Interviewer: The target is a DUF6036 domain-containing protein from Aquificaceae.

Target sequence: MRHIYEELAKSLAERNLRARIIAVGRSALELYGIEAQYTQDIDFELIADEEVWNEIGRLIEGLGVRADYGEDFDRWSVVPMPKGYRERVECVIKFGDVEICVLDPVDYVIAKLRRGTAEDEMDAQAVMRKFNLSREDIEERLKLVKPVKDVEFFLFKKRMESFLSGAS

Starting minibinder: SKYKPSQLSDAQWEKLMAILEPRLDEFNEMAAAGELPGYEAGNLDDFGDWVKDFVPDDVKELLENN

Co-folded model of the target and the binder:
Amino acid sequence: MRHIYEELAKSLAERNLRARIIAVGRSALELYGIEAQYTQDIDFELIADEEVWNEIGRLIEGLGVRADYGEDFDRWSVVPMPKGYRERVECVIKFGDVEICVLDPVDYVIAKLRRGTAEDEMDAQAVMRKFNLSREDIEERLKLVKPVKDVEFFLFKKRMESFLSGAS
Amino acid sequence: SKYKPSQLSDAQWEKLMAILEPRLDEFNEMAAAGELPGYEAGNLDDFGDWVKDFVPDDVKELLENN
């Protein structure tokens, strides 16, 4: 999937467009240097002007992949991302004014547990192992997740507790 | 489209948490034992549907309007 992100960034840069793509989901695992199961999907947050928004769908279609993207993480869950996550991203691919970035590994783990399927937990565990993350690393970052008065936040807390008990 | 949080007051939220905390384990145990026909243990949507019957009506309306 790294190749797909590179081609997308090249295509946008060739058009003199400016964008930041924060890659998430399983397709981002290769960008962390983690060998991942095959996927045909890319998922990302797009930070760009409207011209990019008007063009990017066609470019993705030309790459032969499915994509799910939006302007922030509210697209995928009511559970907020940890405050400041955009400032902690690492940009790993750049062509001109186009950057492909990944979440800080701790933020990635939290993002996966917002949905928390079995596959999401496997991906989160792979990141925890790769970066030698501890339960305490996750618990400290969880302080930056603003509580919301919603059943999904309650369930998120329960999933996270279970995950951290099994991951240690 | 974007997900939006429920518009619960602090008092409504406290009442909801007092219901949800004890009910989740109960739901999973009962569903696994076959005591909740049509509900699957570990299924969060099923839990949400099942637990609504225990939620005060004013809170239930706000959850359904999300």

Designer: All structures and outcomes here are predictions, and none has been checked by experiment.

Interviewer: What happens with W13F, in the binder's first helix?

Designer: It scores below the starting design. Trp13 rests against the target's Lys149 and Asp150, and with phenylalanine there, the binder cannot be placed reliably. The smaller ring may cover that loop too poorly in this arrangement, so tryptophan stays.

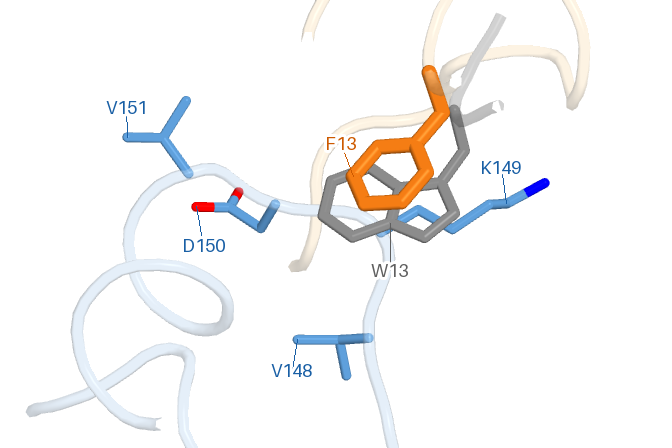
W13F near the target's Val148, Lys149, Asp150 and Val151, with the old side chain gray, the new one orange and target residues blue. Throughout, dashed lines are the polar contacts of just the one model drawn; the text counts only contacts that most of the models share.

Interviewer: And A11E, in the same helix?

Designer: It scores about level with the start and is not kept. Neither alanine nor glutamate makes lasting contact with the target. The binder's Leu8 stops leaning on the target's Lys149, at no evident cost.

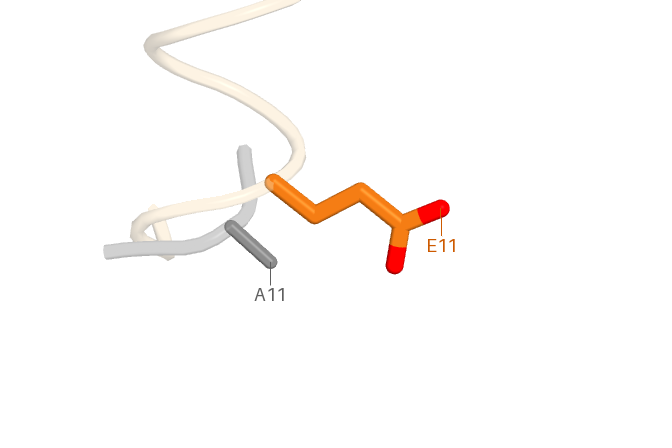
A11E, with no target residue close enough to draw.

Interviewer: What does G48K do in the second helix?

Designer: That variant comes out ahead in the prediction and becomes the best design so far. Gly48 has no side chain to offer. Lysine forms a salt bridge with the target's Glu152 and lies against its Leu155, probably suiting the site because it combines a positive tip with a long, greasy stem.

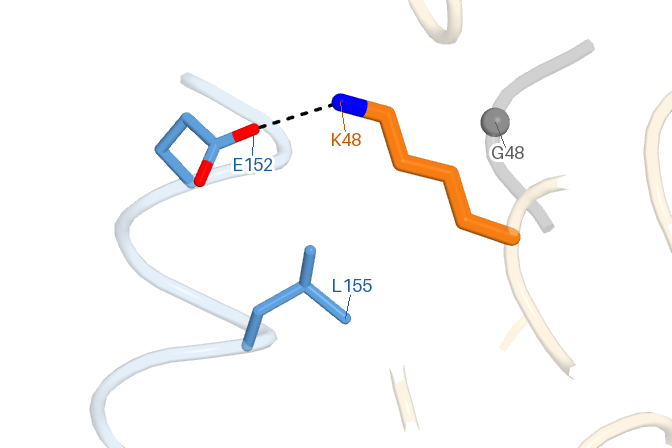
G48K with the target's Glu152 and Leu155.

Interviewer: With Lys48 in place, how does P5V fare?

Designer: It scores far below the best design so far. Pro5, in the binder's opening loop, nestles against the target's Val78 and Val148, whereas the valine variant has no dependable placement. Proline's rigid ring may help hold this particular arrangement together.

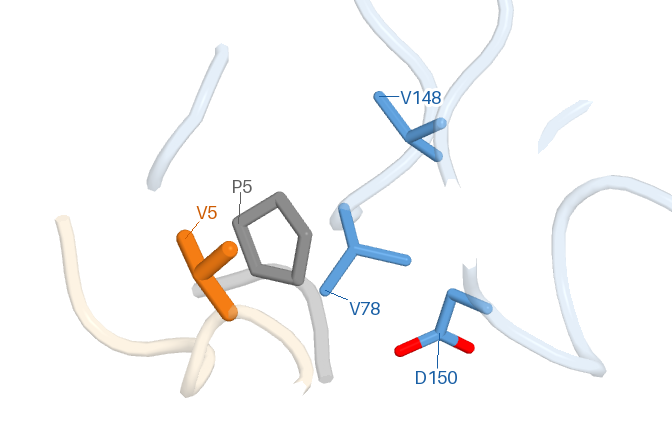
P5V with the target's Val78, Val148 and Asp150.

Interviewer: What about L8D, W13D and K48N together?

Designer: They come out far behind in the prediction, and how the binder sits becomes uncertain. Before the change, Leu8 touches the target's Lys149 and makes a backbone hydrogen bond to it, Trp13 covers Lys149 and Asp150, and Lys48 engages Glu152 and Leu155. Short polar side chains plausibly give up too much nonpolar surface, but the blame cannot be divided.

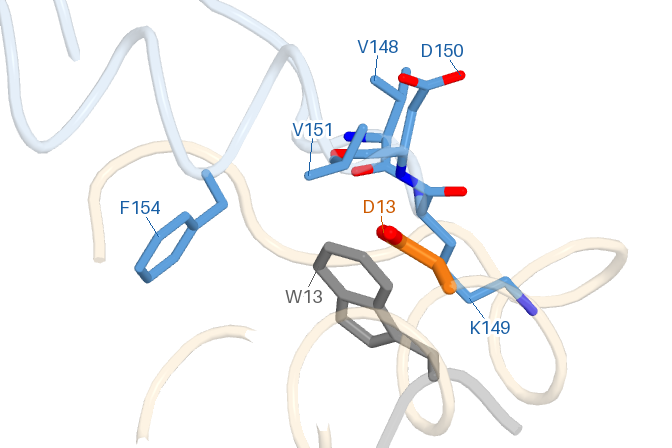
W13D, with the variant laid onto the earlier pose, near the target's Val148 to Val151 and Phe154.

Interviewer: Does W13F alone behave differently now that the binder carries Lys48?

Designer: It scores far below the best design so far. Tryptophan's contacts with the target's Lys149 and Asp150 again give way to an unreliable placement, so the added salt bridge does not appear to compensate.

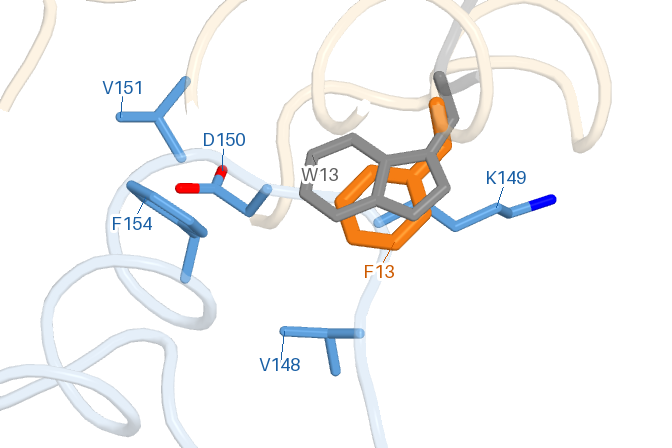
W13F beside the target's Val148 to Val151 and Phe154.

Interviewer: And W13Y?

Designer: Tyrosine comes out behind in the prediction, although it still touches the target's Lys149 and Asp150. The binder's Ser6 gains a hydrogen bond to the backbone of Lys149, Asp10 settles against that lysine, and Leu16 reaches the target's Val151. Leu8, however, loses its backbone hydrogen bond to Lys149, which may outweigh those gains. Trp13 stays.

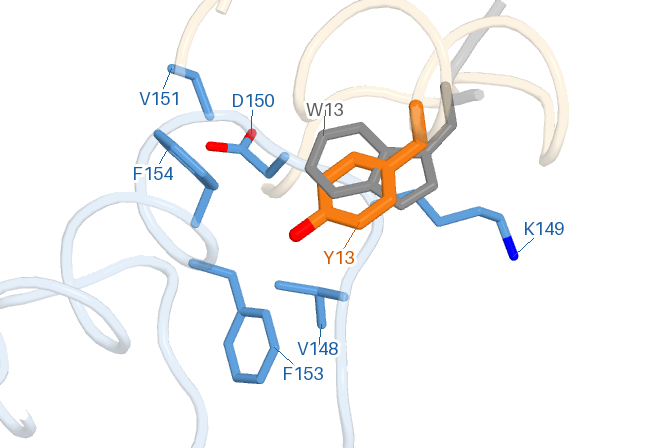
W13Y among the target's Val148 to Val151, Phe153 and Phe154.

Interviewer: How does the combination of P5V, E21D and P56E do?

Designer: It scores above the best design so far and takes its place. The binder shifts on the target. Val5 meets the target's Lys149, where proline met Val78 and Val148. Asp21, in the first helix, keeps glutamate's salt bridge to the target's Lys158 but no longer touches Phe154. Position 56, in the second helix, has no lasting contact before or after.

Elsewhere, the binder's Lys2 lets go of the target's Glu71 and Asp72, while Phe47, Lys48 and Val55 gain contact with the target's Phe154, Glu152 and Val151, respectively. Closer seating of the second helix may explain the gain. No single replacement can take the credit, and P5V's poor showing alone suggests that its effect depends on its companions.

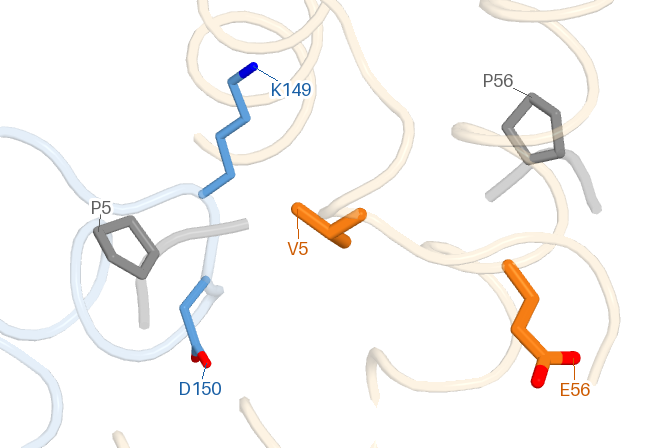
P5V and P56E, with the old binder laid onto the new pose, and the target's Lys149 and Asp150.

Interviewer: From that design, what does S6V do in the opening loop?

Designer: It falls far behind in the prediction. Ser6 only grazes the target's Lys149, and valine only grazes Asp150, so the contacts do not explain the drop. Perhaps the loop needs a small or polar residue to hold its shape.

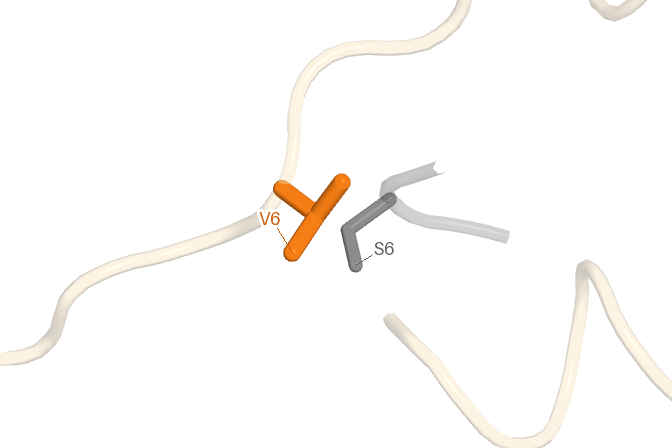
S6V, with the old binder laid onto the new pose and no target residue close enough to draw.

Interviewer: Suppose L8Y, W13F and K48Y go in together.

Designer: That variant scores far below the best design so far and has no trustworthy placement. It alters Leu8, with its backbone hydrogen bond to the target's Lys149, and Trp13, which now touches Phe153 as well as Lys149 and Asp150. Tyrosine at 48 also lacks the charge to pair with the target's Glu152. This result alone cannot separate their effects.

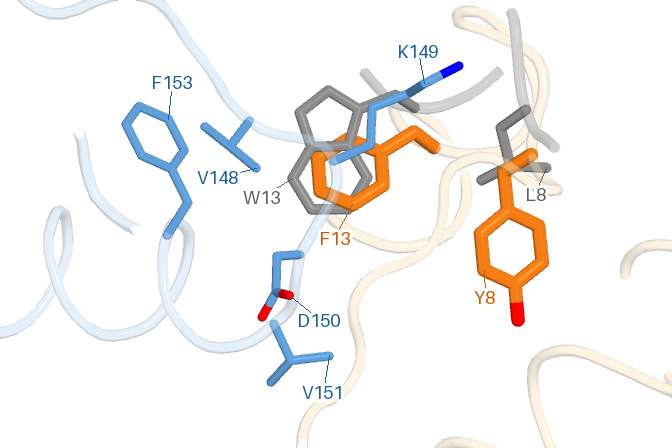
W13F and L8Y with the target's Val148 to Val151 and Phe153.

Interviewer: What about D10L, in the first helix?

Designer: The prediction is essentially unchanged, and Asp10 stays. Its salt bridge with the target's Lys149 disappears, and leucine makes no lasting contact instead. That charge pair seems to add little, perhaps because water competes for it.

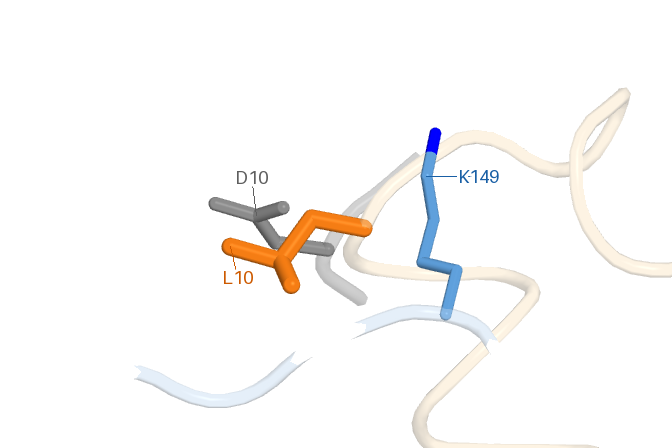
D10L with the target's Lys149.

Interviewer: And M17E, further along that helix?

Designer: It scores about even with the best design so far and is not adopted. Met17 lies against the target's Phe153 and Lys157, while glutamate forms a salt bridge with Lys157. The new charge pair may roughly offset the lost nonpolar contact.

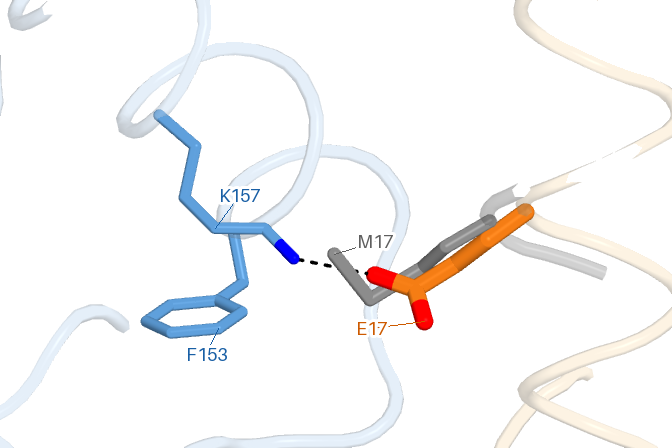
M17E with the target's Phe153 and Lys157.

Interviewer: How does L20V turn out?

Designer: It comes out far behind in the prediction. Both residues touch the target's Phe154 from the first helix, and the binder's Met17 now reaches that ring too, so no lost contact accounts for the result. Valine is shorter and less suited to helices, and may give a poorer fit.

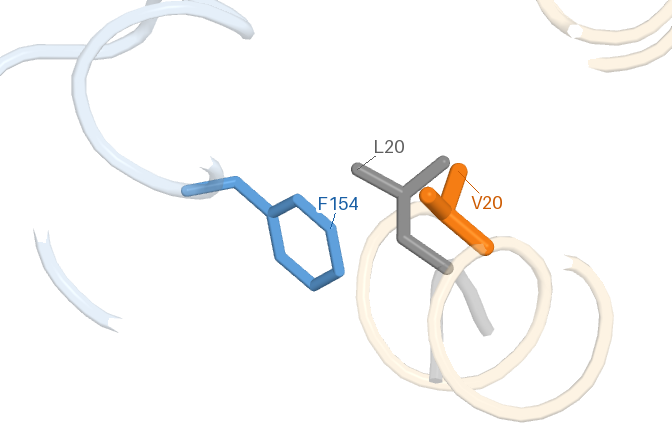
L20V with the target's Phe154.

Interviewer: What does L8F do in the opening loop?

Designer: Phenylalanine scores far below leucine. Leu8 makes its backbone hydrogen bond to the target's Lys149, but the variant's position on the target is unresolved. A bulky ring may disturb how the loop sits.

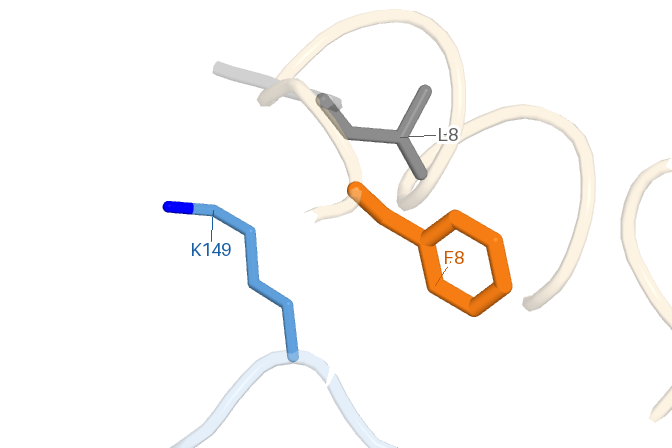
L8F with the target's Lys149.

Interviewer: And L8Y by itself?

Designer: It lands far behind in the prediction. Tyr8 keeps the backbone hydrogen bond and also leans on the target's Lys149, but the binder shifts. Its Tyr3 gains contact with the target's Val78, while Val5 leaves Lys149 and Phe47 leaves Phe154. Making room for a ring here seems to cost contacts elsewhere, so Leu8 stays.

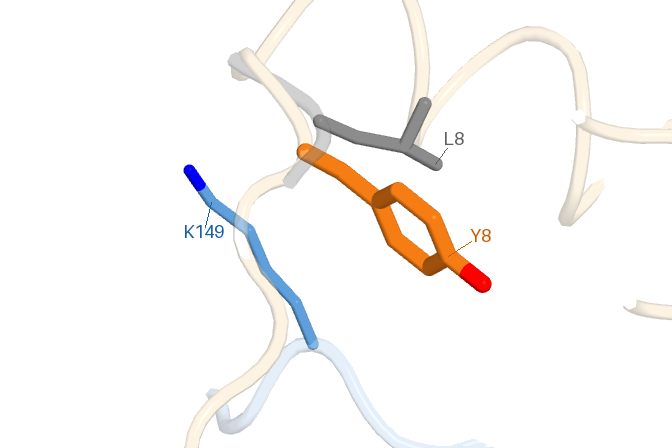
L8Y with the target's Lys149.

Interviewer: What happens with M30K, in the first helix?

Designer: It scores much the same as the best design so far and is set aside. Neither side chain holds any contact with the target. The binder's Lys48 loses its close packing against the target's Glu152, apparently without penalty.

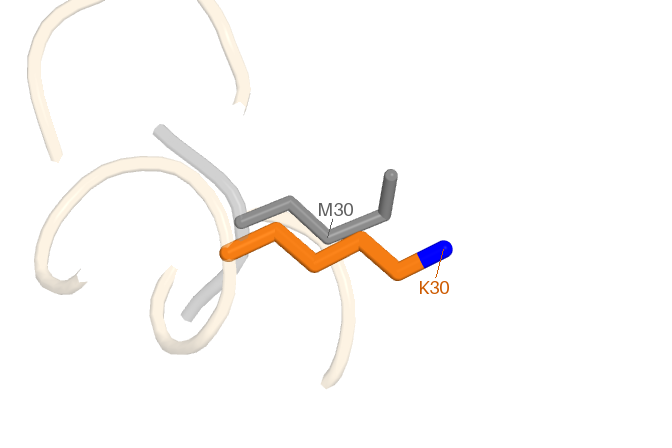
M30K, with no target residue near enough to show.

Interviewer: How about S6I?

Designer: Isoleucine scores far below serine. The faint contact with the target's Lys149 goes, and the binder's Met17 picks up the target's Phe154, which hardly explains so large a drop. Like valine, isoleucine is nonpolar and branches close to the backbone, which this loop may tolerate badly.

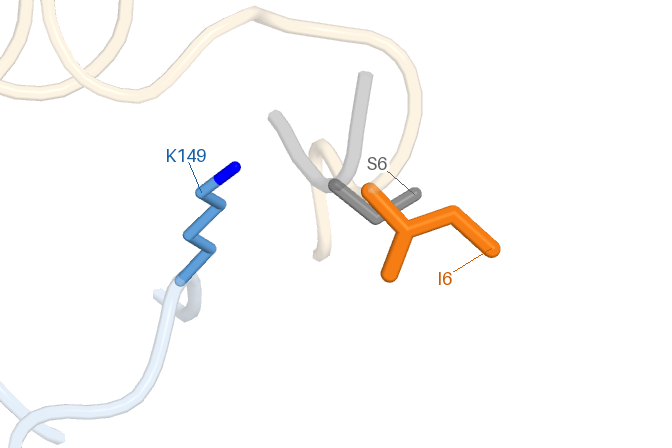
S6I with the target's Lys149.

Interviewer: What does W13F alone do in the design carrying Val5, Asp21, Lys48 and Glu56?

Designer: Here it comes out ahead in the prediction and becomes the best design so far. Tryptophan touches the target's Lys149, Asp150 and Phe153, whereas phenylalanine touches Val148, Lys149 and Phe153. The binder's Val5 adds contact with Asp150 and Met17 with Phe154, while Lys48 keeps its salt bridge to Glu152 but packs less against it.

The same replacement scores below tryptophan before the binder shifts, so the new arrangement probably lets the smaller ring settle between the target's nonpolar Val148 and Phe153.

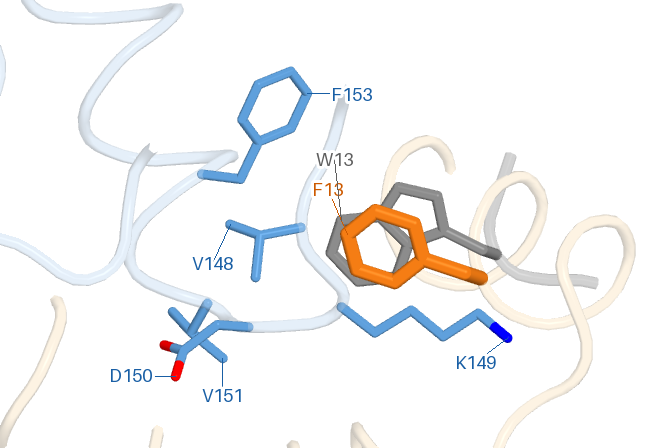
W13F with the target's Val148 to Val151 and Phe153.

Interviewer: And E40K, D49E and F54K together?

Designer: They score far below the best design so far, with no reliable placement. The binder's Glu40, in a loop, and Asp49 and Phe54, in the second helix, have no lasting target contacts to lose. The altered charges or the loss of the phenylalanine might unsettle the binder's own fold, but the contacts leave the cause open.

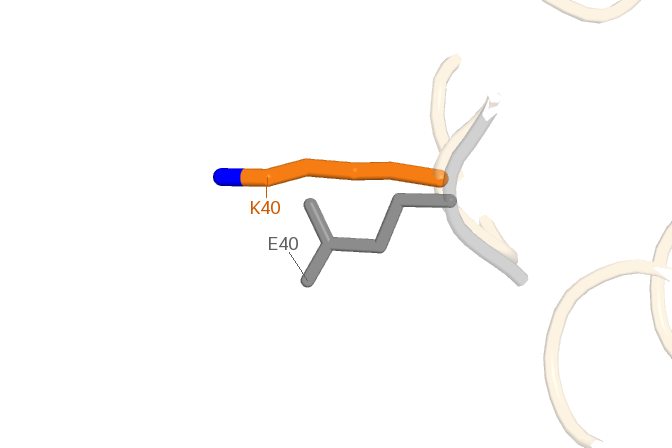
E40K, with the variant laid onto the earlier pose and no target residue close enough to draw.

Interviewer: Which design is the best overall?

Designer: The one carrying P5V, W13F, E21D, G48K and P56E. It scores far above the start, and its interface is predicted with confidence.

Final sequence: SKYKVSQLSDAQFEKLMAILDPRLDEFNEMAAAGELPGYEAGNLDDFKDWVKDFVEDDVKELLENN

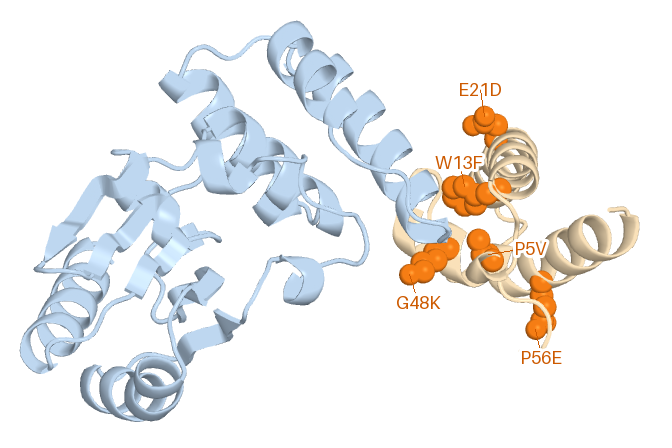
The whole final complex, with the target pale blue, the binder pale orange and the side chains that differ from the start as orange spheres.

Interviewer: What does this target want from a binder?

Designer: The predictions favor nonpolar cover for the target's loop from Val148 to Asp150 and the helix from Val151 to Arg159. The binder's Met17, Leu20, Leu24 and Phe47 surround the target's Phe154, while Leu44 and Phe47 meet Leu155, and Val55 meets Val151. Of these, only positions 17 and 20 are varied: 17 accepts glutamate, while 20 favors leucine over valine.

Beside that patch, the predictions favor a long, positive side chain at binder position 48, reaching the target's Glu152 across Leu155. An acidic residue at 21 pairs with the target's Lys158 in both forms seen, while Asp10's salt bridge to Lys149 looks dispensable.

At the target's loop, the predictions favor an aromatic residue at binder position 13, with tryptophan suiting the original arrangement and phenylalanine the shifted one. Valine at 5 is favored only in combination. They also favor keeping Ser6 and Leu8, with the latter's backbone hydrogen bond to Lys149, and avoiding valine or isoleucine at 6 and aromatic rings at 8.